The target is the host attachment protein from Thioclava.

Target sequence: MKQPVSDEWIVVMNSSAARVLTSTPEPHHPAEIAFEIEHPRQKPQDVMADKPGRSFSSGAAGRRSALEPHGDLGHLQDVGFAKELIDRLEQHRQAGEFETLTLVASPRMLGVMRDTMPPDLAQKVTRVISRNFAALSIPMMQEKLSAVLARH

Starting nanobody, numbered sequentially along the chain: QVQLVESGGGLVQPGGSLRLSCAASGFLFLSTIINWVRQPPGKGLEWVSGINIFNDKTVYADSVEGRFTIIRDNDKKMVYLQMTSLKTEDTAVYYCAKDAEGGNPLRPGNYDHEGQGTQVTVSS

This is the structural model for those sequences.
Amino acid sequence: MKQPVSDEWIVVMNSSAARVLTSTPEPHHPAEIAFEIEHPRQKPQDVMADKPGRSFSSGAAGRRSALEPHGDLGHLQDVGFAKELIDRLEQHRQAGEFETLTLVASPRMLGVMRDTMPPDLAQKVTRVISRNFAALSIPMMQEKLSAVLARH
Amino acid sequence: QVQLVESGGGLVQPGGSLRLSCAASGFLFLSTIINWVRQPPGKGLEWVSGINIFNDKTVYADSVEGRFTIIRDNDKKMVYLQMTSLKTEDTAVYYCAKDAEGGNPLRPGNYDHEGQGTQVTVSS
């Protein structure tokens, strides 16, 4: 039986978006994007628009207290976003589609990911880069990643 | 934002030991990637050691592996560098540095250091 080929995937994220690349981008050879996740609009009432307005059911009449517009809501949105990304990454890990993971994330989201990531996924993380490259256009993100990762 | 202050340097003889300390302040310590780097006399910065915040794996430059140990104390917001079997070539100013330029902590790269560093001099 042949040994599996080691594949590196690269996660580029901030609190608003995540992009997952299946290889290190090089000048003239941009990496393929396995998937992207964009965070929905930031206001909690927009998330709830199809429930409470008509909303004499318990769930609709009872807007949750977690919908308060505090720093707690921002953190809850960050954690929810991280969990969605982690669930998708875990599916791909269990399918054997990558062997190592590089995280390129804003400092805020590195903290959330560190606190949320399960151990089996976390041990795949071999590189961590504290940069908000998710704020860039995809062509600029690929260019910046190529430059930064080529140093290693 | 995390701010970093180095201490613990000094003059030691070859074969000696020192422990360097990096005191961190700020509320993002747990998510801040902190490395040890050093600047030998007349040379540029070279990476010494780092610790992965996701799985606590430690990594070392080949020149110090087996002699230096990086330690992270989350309760005290401290990162230490325990140095043993010191050699004259370990003489340098040592900094704890944030990885602000996106360098790989396992390889030399650009590092963002903010403190004055701490001088280590290994001389007979």
């Amino acid at each position: 039986m042949k040994q599996p080929v080691s594949d590196e995937w690269i996660v580029v994220m901030n609190s608003s978006a995540a992009r997952v690349l299946t290889s290190t981008p090089e000048p003239h050879h941009p990496a393929e994007i396995a998937f992207e996740i964009e965070h929905p609009r930031q206001k909690p009432q927009d998330v709830m628009a199809d429930k409470p307005g008509r909303s004499f059911s318990s769930g609709a009449a009872g807007r949750r207290s977690a919908l308060e517009p505090h720093g707690d809501l921002g953190h809850l949105q960050d954690v929810g976003f991280a969990k969605e990304l982690i669930d998708r990454l875990e599916q791909h890990r269990q399918a054997g589609e990558f062997e190592t993971l590089t995280l390129v994330a804003s400092p805020r989201m590195l903290g959330v990911m560190r606190d949320t990531m399960p151990p089996d996924l976390a041990q795949k993380v071999t590189r961590v880069i504290s940069r908000n490259f998710a704020a860039l256009s995809i062509p600029m993100m690929q260019e910046k990643l190529s430059a930064v990762l080529a140093r290693h | 934002q995390v701010q970093l202050v180095e201490s613990g340097g000094g003059l030691v003889q070859p074969g000696g030991s020192l422990r360097l300390s990096c005191a961190a302040s700020g509320f993002l310590f747990l998510s801040t990637i902190i490395n040890w780097v050093r600047q030998p006399p007349g040379k540029g910065l070279e990476w010494v050691s780092g610790i992965n915040i996701f799985n606590d794996k430690t990594v070392y430059a080949d020149s110090v592996e087996g002699r230096f140990t990086i330690i992270r104390d989350n309760d005290k917001k401290m990162v230490y560098l325990q140095m043993t079997s010191l050699k004259t070539e370990d003489t340098a100013v040592y900094y704890c540095a944030k990885d602000a330029e996106g360098g790989n902590p396992l390889r030399p790269g650009n590092y963002d250091h903010e403190g004055q560093g701490t001088q280590v001099t290994v001389s007979s």

All structures and effects on binding described here come from computation, not experiment.

## Mutant 1

Is complex formation favoured or disfavoured by changing the binder's P to I at position 105?

Result: Strongly favoured, the prediction says. The starting binder cannot be placed reliably on the target, whereas I105 rests against target T126 and forms a backbone-to-backbone hydrogen bond with it. Proline restricts the backbone and lacks an amide hydrogen, so removing it plausibly allows this pairing. This mutant becomes the reference, the best design so far, on which further substitutions are made.

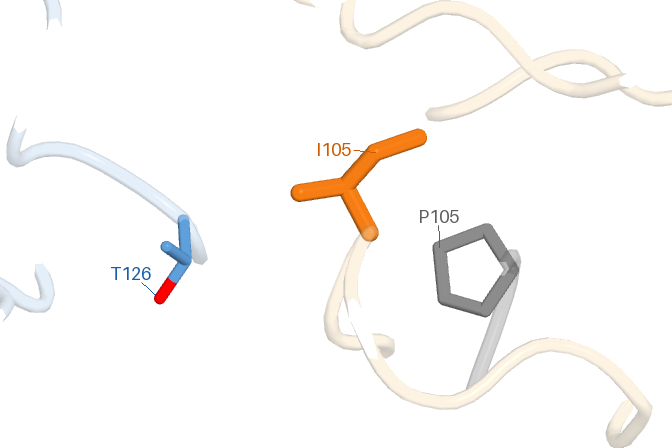
P to I at position 105, with the old binder laid onto the new pose: old side chain grey, new one orange, target T126 blue. Each close-up shows one of several predicted models, with close polar atoms joined by dashes; the description keeps to bonds found in a majority of the models.

## Mutant 2

Does T to S at position 32 reduce how well the binder holds onto the target?

Result: Yes, the predicted hold is reduced. Neither residue makes steady contact with the target, so contacts do not explain the loss. Threonine's extra methyl group may help support the binder's local shape. The reference keeps T32.

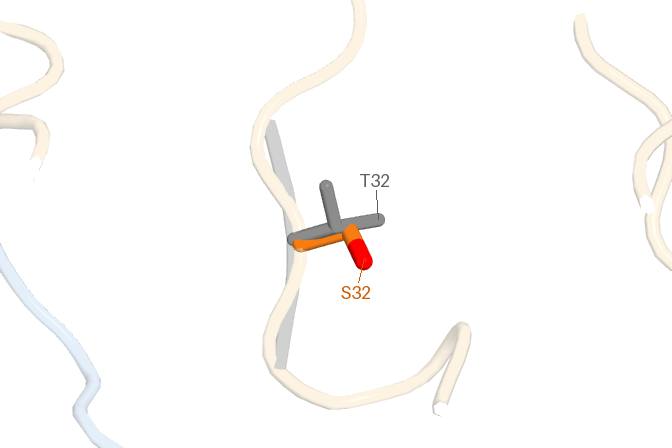
T to S at position 32, with no target residue close enough to draw.

## Mutant 3

Can R to N at position 107 be regarded as beneficial for engaging the target?

Result: Yes, it is predicted to be beneficial. Neither arginine nor asparagine touches the target consistently. Removing a long, positively charged side chain might act indirectly, through loop shape or overall charge, but the cause is uncertain. N107 joins the reference.

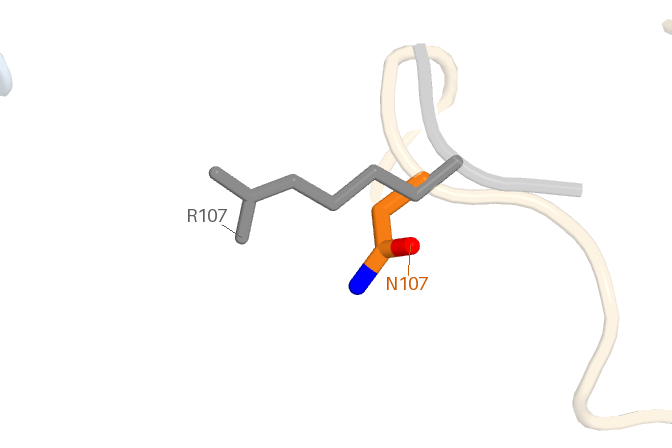
R to N at position 107, with no target residue near enough to show.

## Mutant 4

Does N to L at position 52 help or hurt?

Result: It helps predicted binding. N52 hydrogen-bonds to the backbone of target V125; L52 gives up that bond and lies against target V125 and T126. The added surface contact, particularly with T126, probably outweighs the lost bond. L52 is carried forward.

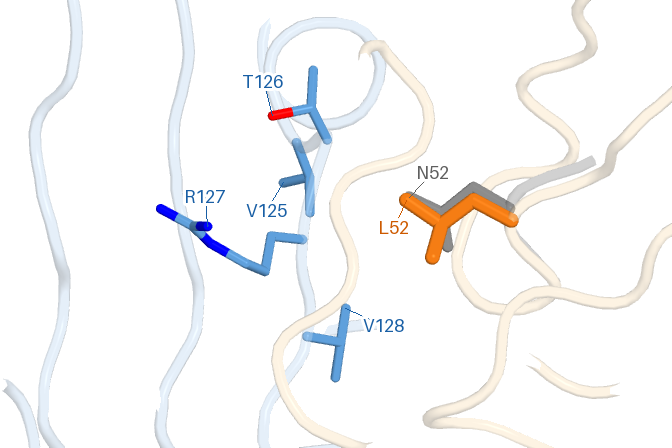
N to L at position 52, beside target V125, T126, R127 and V128.

## Mutant 5

Is complex formation favoured or disfavoured by A to N at position 100?

Result: Neither; predicted formation is essentially unaffected. A100 only grazes target H152, and N100 finds no steady partner. Binder L28 loses contact with target P107, and binder E101 with target I129, at little apparent cost. The reference keeps A100.

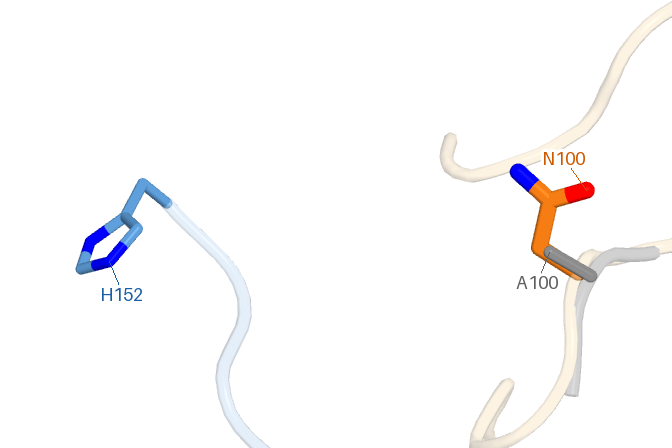
A to N at position 100, near target H152.

## Mutant 6

Does G to S at position 103 loosen the binder's hold?

Result: No, the computed hold is about the same. The G103 backbone hydrogen-bonds to target H152, whereas S103 merely brushes target T126, R127 and H152. Binder G102 also loses its bond to H152, suggesting that these bonds are dispensable. G103 stays.

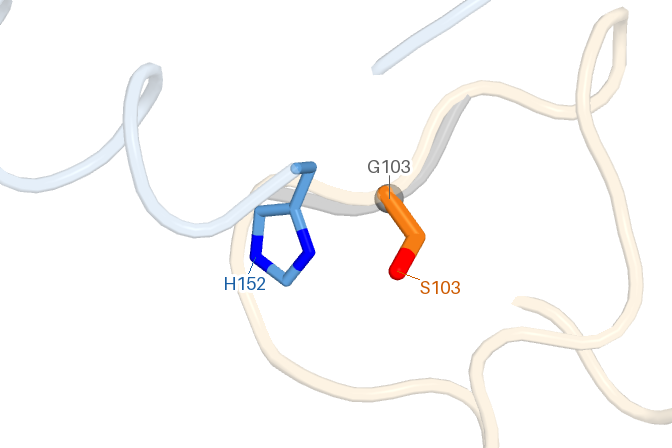
G to S at position 103, shown with target H152.

## Mutant 7

Can L to D at position 106 be considered beneficial for engagement?

Result: No, it is predicted to be inconsequential. Both residues sit against target T126, although the backbone bond from binder G102 to target R127 disappears. The contact at position 106 apparently does not require a hydrophobic side chain. The reference retains L106.

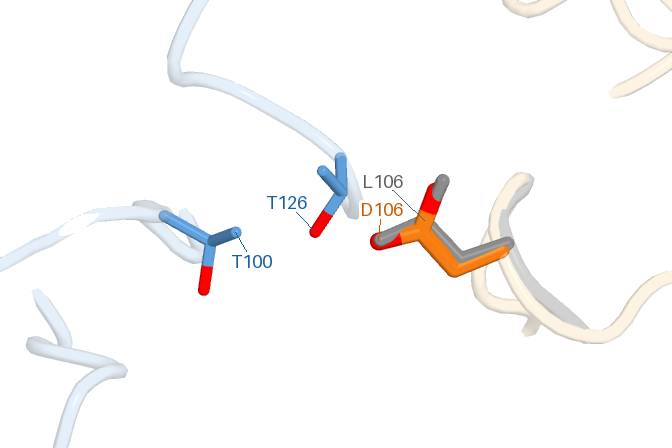
L to D at position 106, with target T100 and T126.

## Mutant 8

Does S to D at position 31 help or hurt?

Result: Neither, as modelled. S31 touches target V128, and D31 reaches target S130 as well. Meanwhile, binder L28, E101 and G102 lose their respective contacts with target P107, I129 and H152. Gain and losses may cancel, and S31 stays.

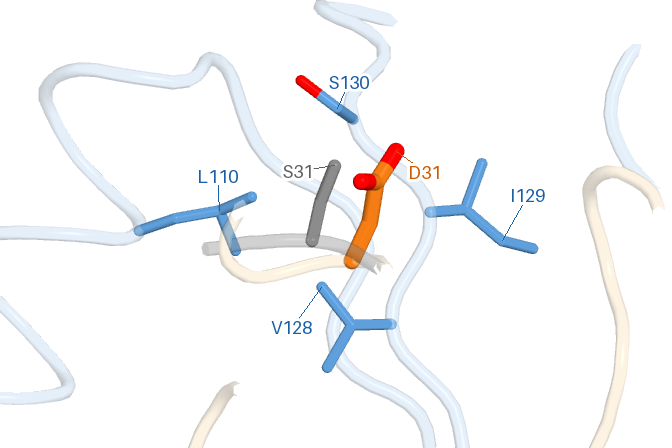
S to D at position 31, among target L110, V128, I129 and S130.

## Mutant 9

Does I to L at position 105 favour or disfavour complex formation?

Result: Neither; formation is expected to change little. Leucine preserves both the backbone pairing and the packing with target T126. Binder K57 gains contact with target Q123, while binder L28 and G102 lose target P107 and H152, respectively. An available backbone seems to matter more here than side-chain branching. I105 remains.

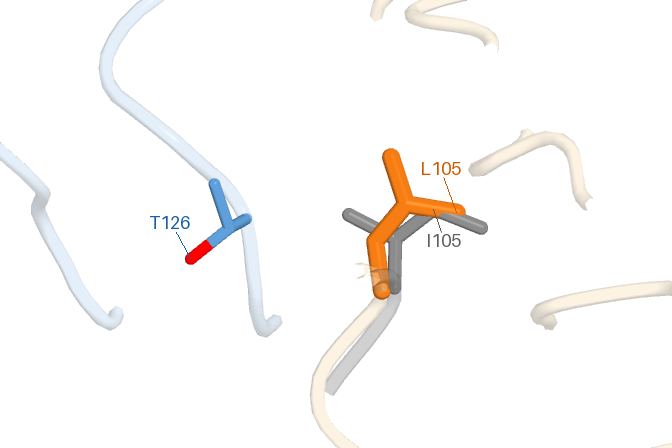
I to L at position 105, next to target T126.

## Mutant 10

Does G to E at position 102 reduce the binder's hold on the target?

Result: Yes, the predicted hold is greatly reduced. The G102 backbone hydrogen-bonds to target R127 and H152; E102 loses these bonds and leans on target R151. Binder E101 also parts from target I129 and V148, and binder L28 from target P107. A further negative charge beside E101 may unsettle the loop. The reference keeps G102.

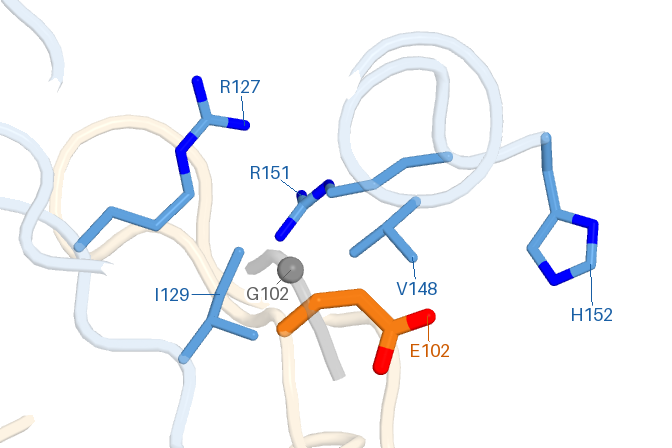
G to E at position 102, with target R127, I129, V148, R151 and H152.

## Mutant 11

Is L to Q at position 52 beneficial for engaging the target?

Result: No, modelled engagement is about equal. Glutamine keeps leucine's contact with target T126 and trades packing against target V125 for hydrogen bonds to the backbone of V125 and R127. Binder S31 and N104 lose their respective contacts with target V128 and R127. Leucine and glutamine both reach T126, unlike the original asparagine, so that fit may matter more than polarity. L52 stays.

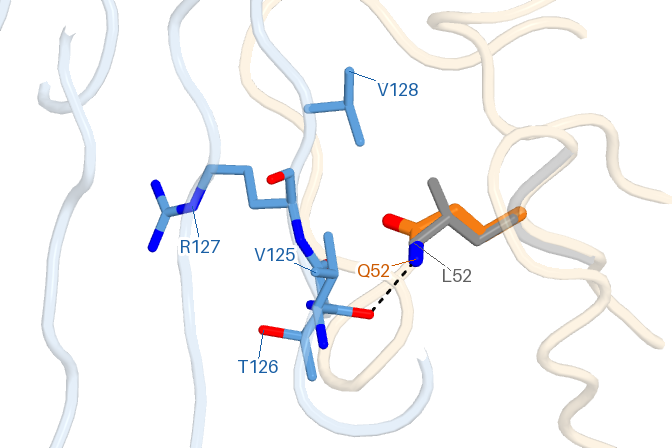
L to Q at position 52, alongside target V125, T126, R127 and V128.

## Mutant 12

Does N to V at position 104 help or hurt?

Result: It hurts predicted binding badly. N104 hydrogen-bonds to target T126 and fits against both T126 and R127, which valine only skims. Binder S31, E101 and G102 also lose their respective contacts with target V128, I129 and R127. Valine's side chain cannot hydrogen-bond, so the loop probably loses an anchor. N104 is retained.

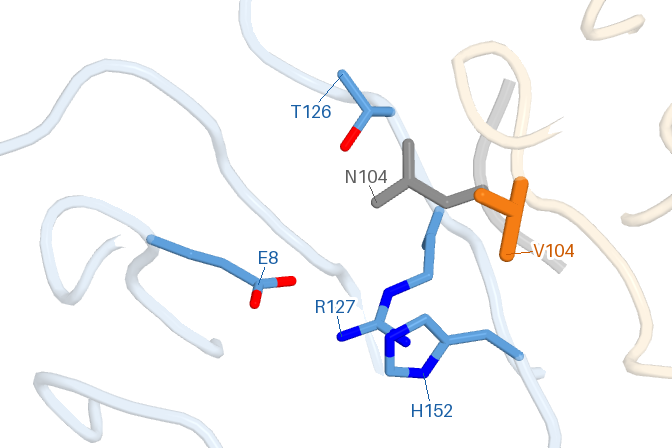
N to V at position 104, with target E8, T126, R127 and H152.

## Mutant 13

Is complex formation favoured or disfavoured by F to E at position 54?

Result: Strongly disfavoured in the prediction. F54 nestles among target L103, M113, R114, M117, V125 and V128, a largely hydrophobic pocket. E54 retains only R114 and V128, forming a salt bridge with R114. Binder L30, S31 and G102 lose target L110, V128 and H152, respectively. The salt bridge apparently cannot replace a buried aromatic ring. F54 stays.

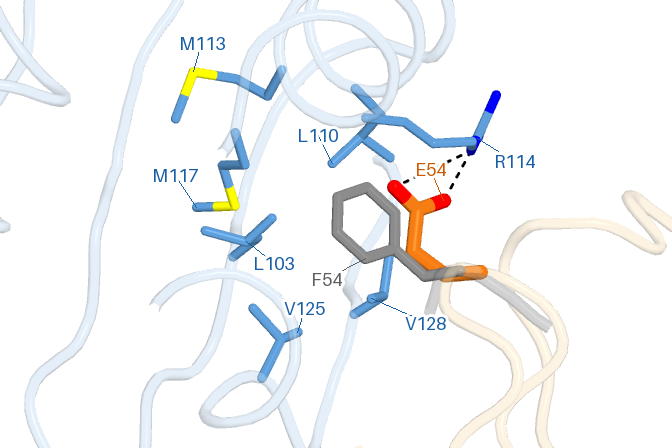
F to E at position 54, amid target L103, L110, M113, R114, M117, V125 and V128.

## Mutant 14

Does K to S at position 57 weaken the binder's grip?

Result: No, the expected grip is much the same. K57 lies along target T126, while the shorter serine makes only glancing contact with target V125. Lysine's contact and charge therefore seem to contribute little. The reference keeps K57.

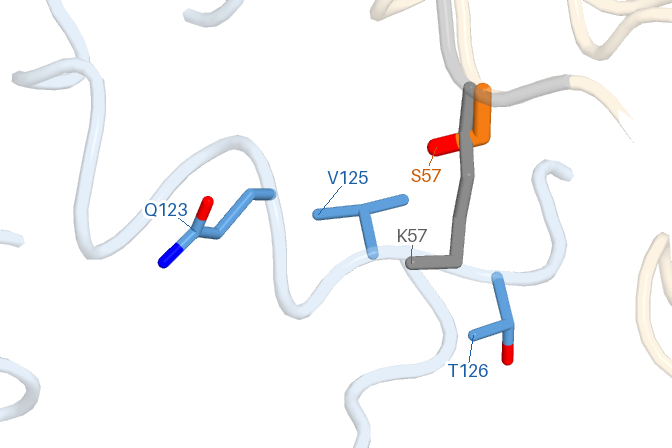
K to S at position 57, near target Q123, V125 and T126.

## Mutant 15

Can K to Q at position 57 be regarded as beneficial for engagement?

Result: No, its computed effect is negligible. Glutamine replaces lysine's packing against target T126 with faint contacts to target Q123, V125 and T126. This suggests a peripheral position that accepts polar side chains of different lengths. K57 again stays.

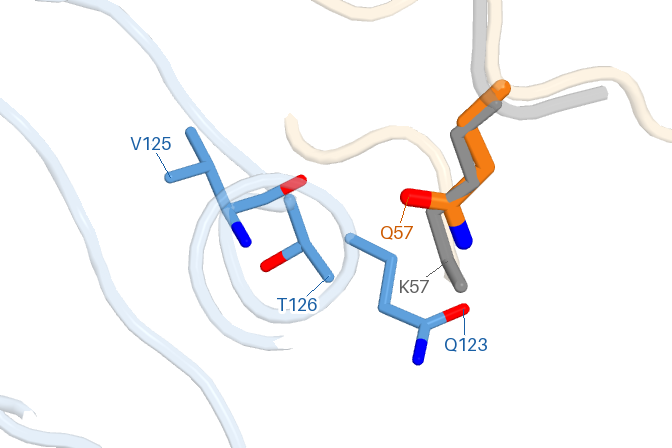
K to Q at position 57, shown with target Q123, V125 and T126.

## Mutant 16

Does G to Q at position 102 help or hurt?

Result: Neither, by prediction. Q102 keeps glycine's backbone bond to target R127, loses the bond to target H152, and settles against target V148 and R151. Glutamine is close to glutamate in size, so charge rather than bulk probably explains the earlier loss at this position. G102 remains.

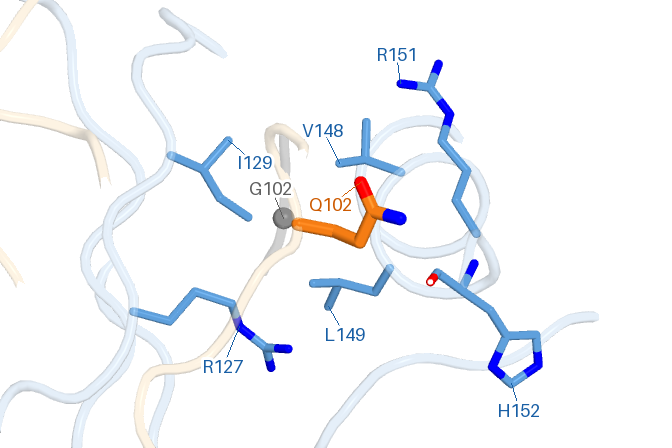
G to Q at position 102, with target R127, I129, V148, L149, R151 and H152.

## What this target wants

The best design overall carries P to I at position 105, R to N at position 107 and N to L at position 52. It is predicted to bind far better than the start, with a confidently modelled interface.

Final sequence: QVQLVESGGGLVQPGGSLRLSCAASGFLFLSTIINWVRQPPGKGLEWVSGILIFNDKTVYADSVEGRFTIIRDNDKKMVYLQMTSLKTEDTAVYYCAKDAEGGNILNPGNYDHEGQGTQVTVSS

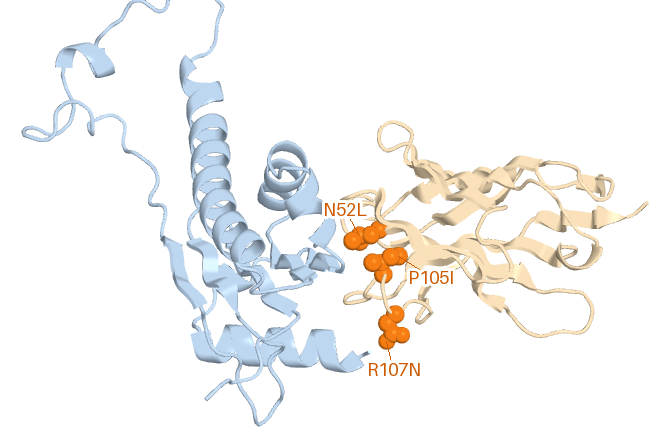
The whole final complex, with the target pale blue, the binder pale orange and side chains that differ from the start as orange spheres.

The predictions favour a large hydrophobic side chain at binder position 54, where phenylalanine fills the pocket around target M113, M117 and V125. They also favour a loop fastened to target T126 by a hydrogen-bonding asparagine at position 104 and by the backbone of isoleucine or leucine at position 105. At position 52, leucine or glutamine reaches that same threonine, while position 102 suits uncharged glycine or glutamine.

Binder T32 and N107 are preferred to serine and arginine, respectively, for reasons the contacts leave open. Positions 31, 57, 100, 103 and 106 tolerate the substitutions tried. The predictions argue most strongly against proline at 105, valine at 104, and glutamate at 54 or 102.